# Fitting an antibody to a DUF5655 domain

An arginine near the C-terminus of the target, a DUF5655 domain-containing protein from Bacillaceae, met the starting antibody Fv in two ways: it paired its charge with heavy-chain aspartates and lay against a tyrosine ring. Binding was never measured; all structures and outcomes here were computed.

Target sequence: MKYKSVEEIFPLMKDELNRKMAKKIYYFIEENFTDIENVSLRRCISIAKKGFIKFATITPENGNSLLLHFPSEIRDNLLTQKEKFSVQYEKPKRELYINQINIPFAYIHDVNELYNLLKIAFDNPRRIRNKS

Starting design: VH: QVQLVQSGAEVKKPGASVKVSCKAFGYNFTKSIIHWVRQAPGQGLEWVGWIQAGNAKTNYAQKFQGRVTMTRDTSISTAYMELSRLRSDDTAVYYCARRDVDYPDLDIWGQGTMVTVSS VL: DIQMTQSPSSVSASVGDRVTIACRASESILDDLNWYQQRPGKAPQLLIYAASHLDSGVPSRFSGSGSGTDFTLTINSLQPEDFATYYCQQAFGDPLTFGGGTKLEIK

With each chain numbered sequentially, that arginine was target R129.

## Design 1

The thing to know about heavy-chain V101S and D105Y with light-chain S28L is that they greatly weakened the predicted interaction. In CDR-H3, V101 had rested against target I98, and D105 had formed a salt bridge with target R129. Light-chain S28 had only grazed the target. The variant could not be placed reliably, but losing nonpolar contact and a charge pair was a plausible cause.

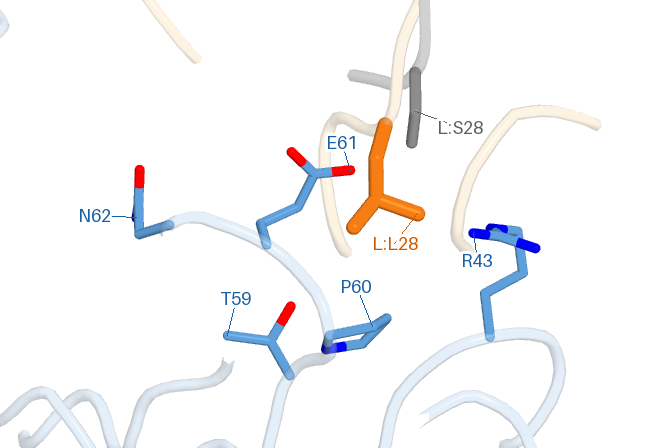
Light-chain S28L, with the old side chain gray, the new one orange, and target residues including E61 and N62 blue. Throughout, dashed lines are the polar contacts of just the one model drawn; the discussion ignores those that don't recur across predictions.

## Design 2

For heavy-chain W50L and V101T with light-chain F92W, the computed verdict was strongly detrimental. The original side chains had lain against target L96, I98, and R94 plus Y97, respectively. No dependable complex emerged; reshaping several contacts along the same target loop may have spoiled the fit.

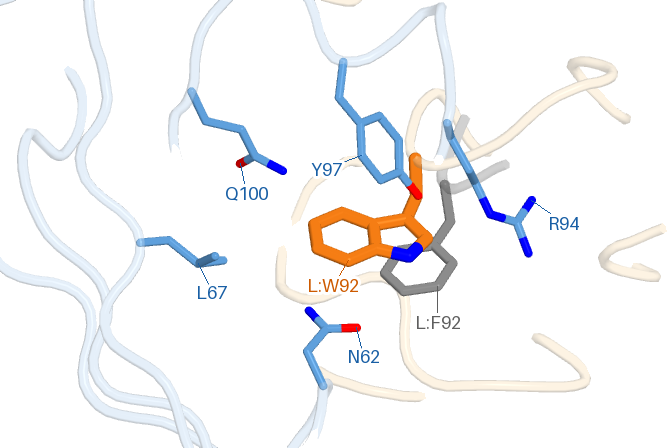
Light-chain F92W with target R94 and Y97.

## Design 3

Light-chain S52Q, F92Y and G93D gave a firmer predicted hold than the best design so far, and were carried forward. In CDR-L3, Y92 kept the ring's contact with target R94 and Y97 while adding a hydrogen bond to R94. Neighbouring D93 settled against that arginine, and Q52 in CDR-L2 brushed target V39. A hydroxyl and a carboxylate probably suited the arginine, though neither was tested alone.

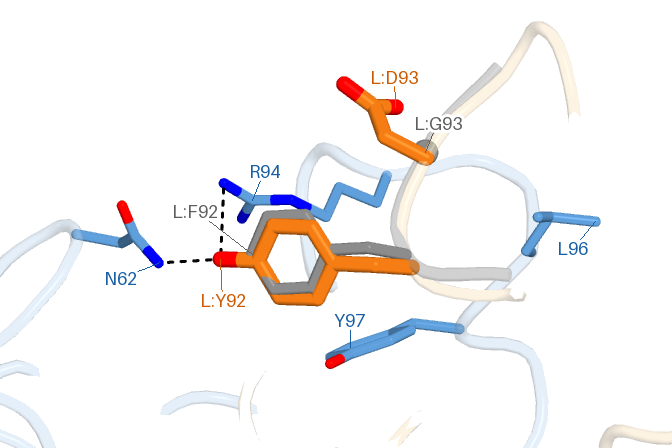
Light-chain F92Y and G93D with target R94, L96 and Y97.

## Design 4

With heavy-chain R99Y, D102Y and D105R, the binder was predicted to hold the target far less firmly. In CDR-H3, R99 had hydrogen-bonded to target L96 and N99, D102 had bonded to target S72, and D105 had paired with target R129. The new arrangement was uncertain. Tyrosine may have crowded D102's niche, and the charge reversal may have repelled R129.

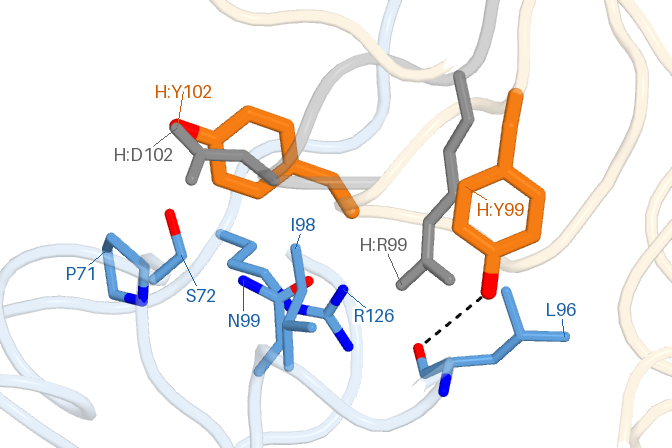
Heavy-chain D102Y and R99Y with target P71, S72, L96 and N99.

## Design 5

Heavy-chain R99N came with light-chain H53Y and L96W. The verdict was a predicted gain, and all were kept. Heavy-chain N99 gave up the arginine's contacts, while light-chain Y53 and W96 still met target I128 and L96, respectively. Their larger rings perhaps covered these nonpolar residues better. Elsewhere, light-chain S28 gained a hydrogen bond to target E61, and light-chain D93 a salt bridge with target R94.

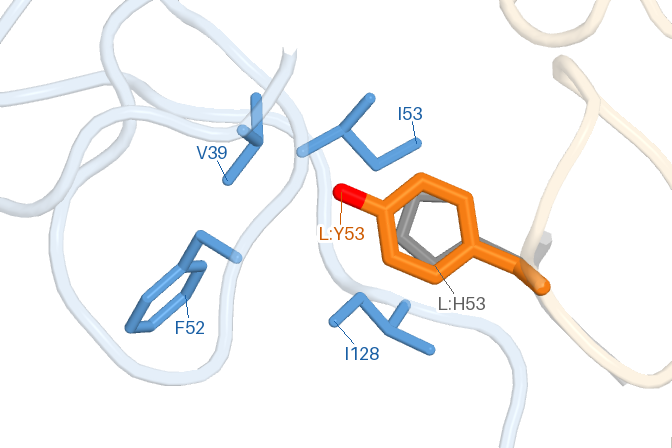
Light-chain H53Y with target V39, F52, I53 and I128.

## Design 6

With light-chain L30M, Q52N and Y53H, the modelled hold loosened sharply. M30 still touched target C44, H53 still touched target I128, and N52 lost a marginal contact. Light-chain D32 stopped packing against target Y97 and paired with target K54, and new hydrogen bonds appeared elsewhere. These contacts did not explain so large a loss.

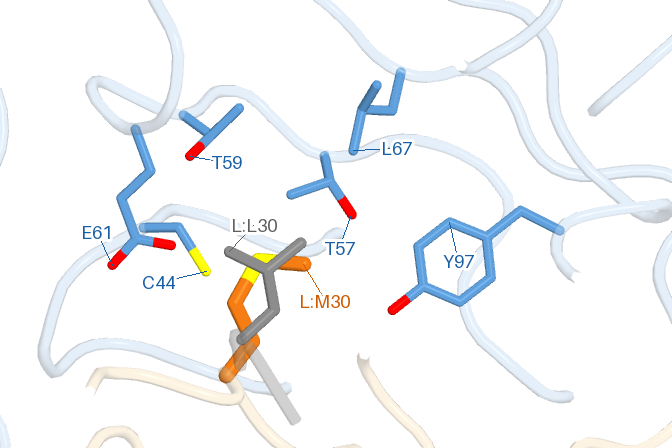
Light-chain L30M with target C44, L67 and Y97.

## Design 7

The point about heavy-chain Y103F with light-chain Y53W and Y92F is that the predicted interaction became much weaker. Y103 had hydrogen-bonded to the backbone of target R127, Y92 had bonded to target N62 and R94, and Y53 had covered target I128. Each substitution removed a tyrosine hydroxyl, so lost hydrogen bonds were a reasonable suspect, though no trustworthy structure confirmed this.

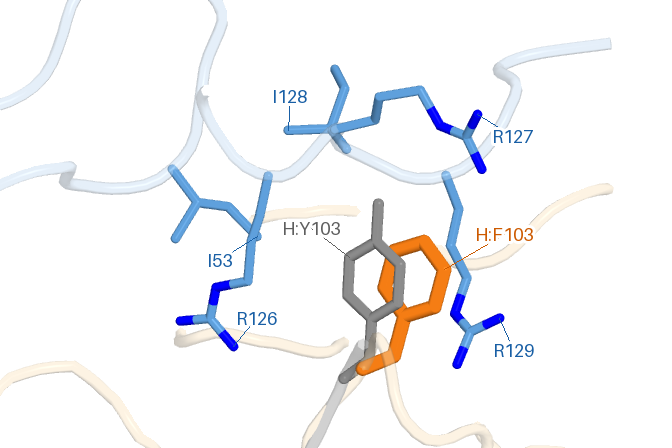
Heavy-chain Y103F with target I53, R127 and R129.

## Design 8

Light-chain Y49G, Y53I and A91P were computed to be highly detrimental, leaving the binding geometry unresolved. Framework Y49 had lain along target R129 and bonded to its backbone, with Y53 against target I128. Removing both rings probably left this stretch unsupported. A91 had only skimmed target Y97, but proline might have distorted CDR-L3.

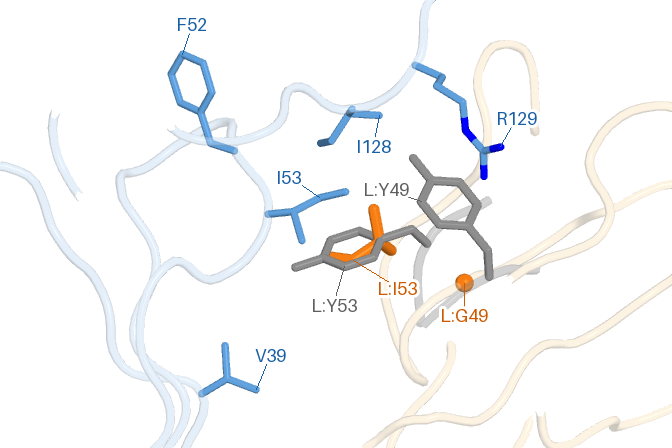
Light-chain Y53I and Y49G with target I128 and R129.

## Design 9

Judged against the best design so far, light-chain D32P, Y49F and D93K gave a far looser predicted hold, with no settled placement. D32 in CDR-L1 had hydrogen-bonded to target Y97, and Y49 to the backbone of target R129; their replacements lacked polar side chains. Lysine also put a positive charge where D93 had paired with target R94, possibly turning attraction into repulsion.

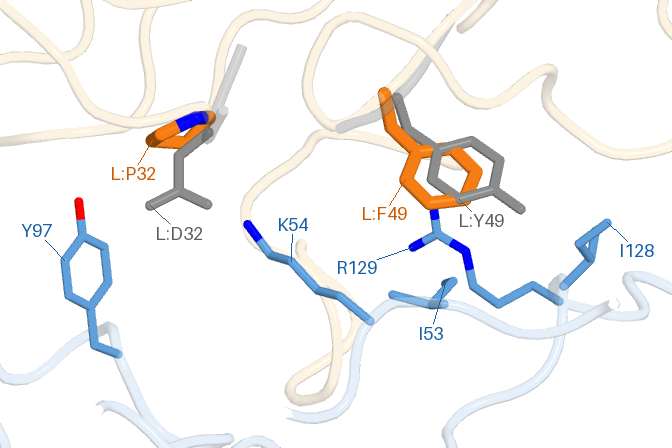
Light-chain Y49F and D32P with target K54, Y97 and R129.

## Design 10

With heavy-chain A53I and G54N and light-chain L30M, the binder held the target more firmly in the prediction, and this became the best design so far. Neither CDR-H2 position made steady target contact before or after. In CDR-L1, flexible M30 kept target C44 and also reached target L67 and Y97. This wider packing may have helped, but the same substitution had not achieved it in design 6, so methionine alone could not be credited.

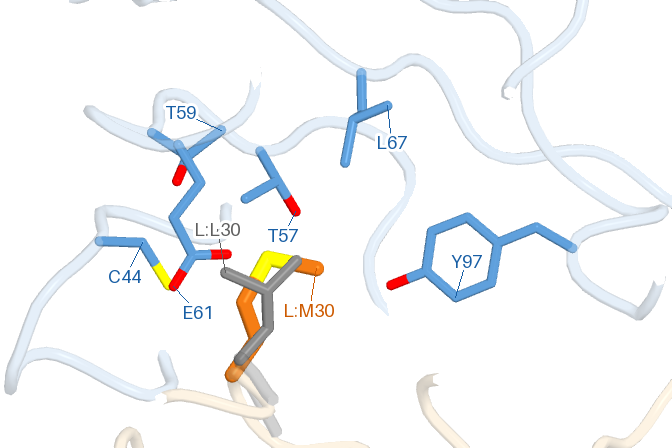
Light-chain L30M among target C44, E61, L67 and Y97.

## Design 11

Heavy-chain D102Y and Y103W came with light-chain L54E. The verdict was a large predicted loss. D102 had fitted against target P71 and S72, and Y103 against target I53 and R129, whereas L54 had scarcely reached target N130. The variant's position was unclear; bulkier side chains may have disrupted CDR-H3's hydrogen bonds to the target backbone.

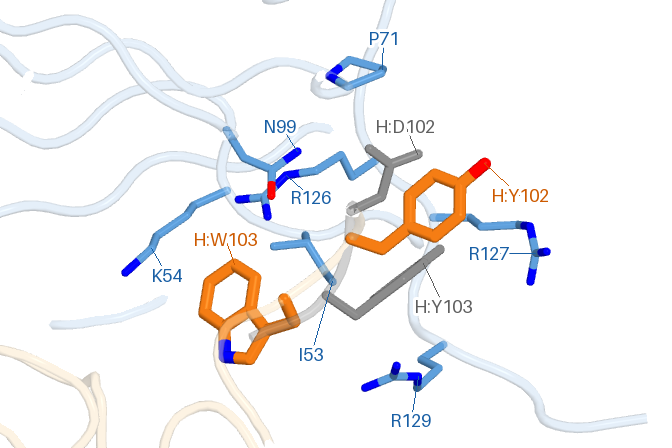
Heavy-chain Y103W and D102Y with target I53, P71, R127 and R129.

## Design 12

With heavy-chain Q52R and light-chain Q52S and W96L, the computed hold slackened greatly. The new CDR-H2 arginine reached target I98 but sat near target R75, a likely source of repulsion. Light-chain L96 lost the tryptophan's contact with target L96, light-chain S52 made no steady contact, and light-chain Y92 lost its hydrogen bond to target R94. A new bond from heavy-chain D102 to target N99 apparently did not compensate.

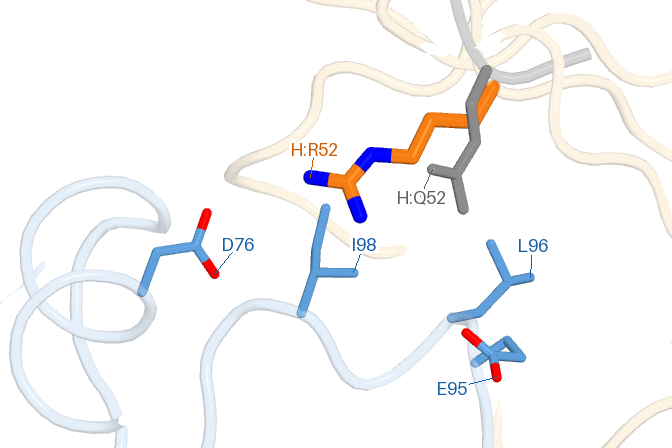
Heavy-chain Q52R with target D76, E95, L96 and I98.

## Design 13

What to remember about heavy-chain K57Y, N99M and Y103W is that they severely weakened the predicted interaction. K57 in CDR-H2 had formed a salt bridge with target E95, which tyrosine could not replace. Heavy-chain N99 had made little contact, but tryptophan may have broken Y103's bond to target R127. Without a reliable complex, these remained inferences.

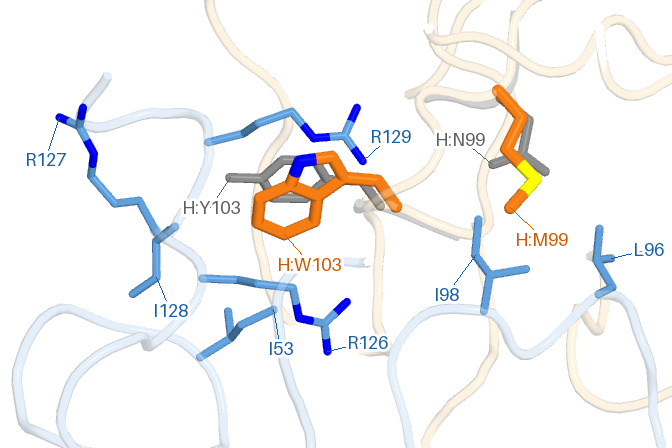
Heavy-chain Y103W and N99M with target I53, L96, R127 and R129.

## Design 14

For heavy-chain D102V with light-chain D55Y and D93R, the modelled effect was very detrimental. D102 had hydrogen-bonded to target S72, while D55 and D93 had formed salt bridges with target R129 and R94, respectively. The new contacts could not be established, but stripping carboxylates from opposite an arginine-rich surface was probably costly.

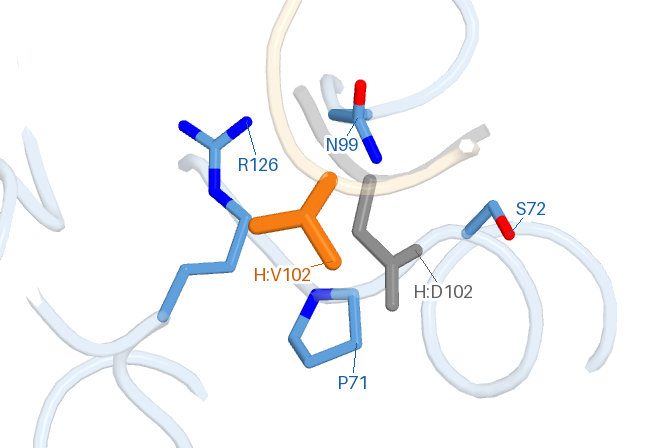
Heavy-chain D102V, overlaid on the earlier design's pose, with target P71, S72, N99 and R126.

## What the predictions favored

Design 10 was the best overall, predicted to be far better than the start, with a confidently modelled interface. It carried heavy-chain A53I, G54N and R99N, and light-chain L30M, S52Q, H53Y, F92Y, G93D and L96W.

Final design: VH: QVQLVQSGAEVKKPGASVKVSCKAFGYNFTKSIIHWVRQAPGQGLEWVGWIQINNAKTNYAQKFQGRVTMTRDTSISTAYMELSRLRSDDTAVYYCARNDVDYPDLDIWGQGTMVTVSS VL: DIQMTQSPSSVSASVGDRVTIACRASESIMDDLNWYQQRPGKAPQLLIYAAQYLDSGVPSRFSGSGSGTDFTLTINSLQPEDFATYYCQQAYDDPWTFGGGTKLEIK

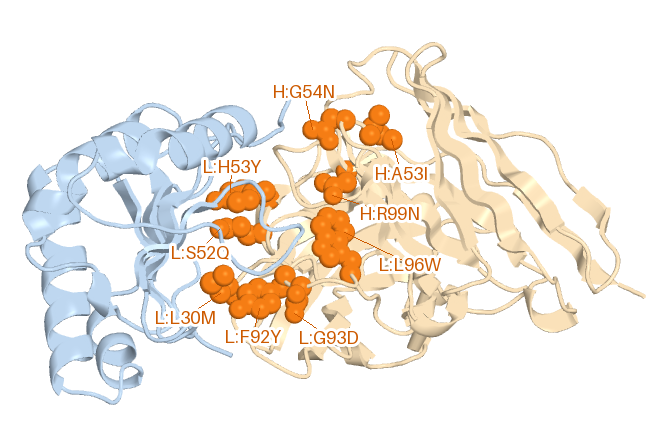
The final complex, with the target pale blue, the binder pale orange, and side chains that differ from the start as orange spheres.

Substitutions always came in groups, so preferences at single positions remained inferences. The predictions favored aspartates facing the target's positive charges: heavy-chain D105 and D107 and light-chain D55 at target R129, light-chain D93 at target R94, and light-chain D31 at target K54. Heavy-chain K57 supplied the opposite charge for target E95.

They also favored small, acidic heavy-chain D102 beside target S72, and tyrosines that both packed and hydrogen-bonded at heavy-chain 103 and light-chain 49 and 92. Nonpolar patches suited aromatic or aliphatic partners: heavy-chain W50 and light-chain W96 at target L96, heavy-chain V101 at target I98, light-chain Y53 at target I128, and light-chain M30 at target C44.

The predictions argued against placing positive charges near target arginines, removing interface tyrosines, or replacing heavy-chain V101, D102, Y103 or D105.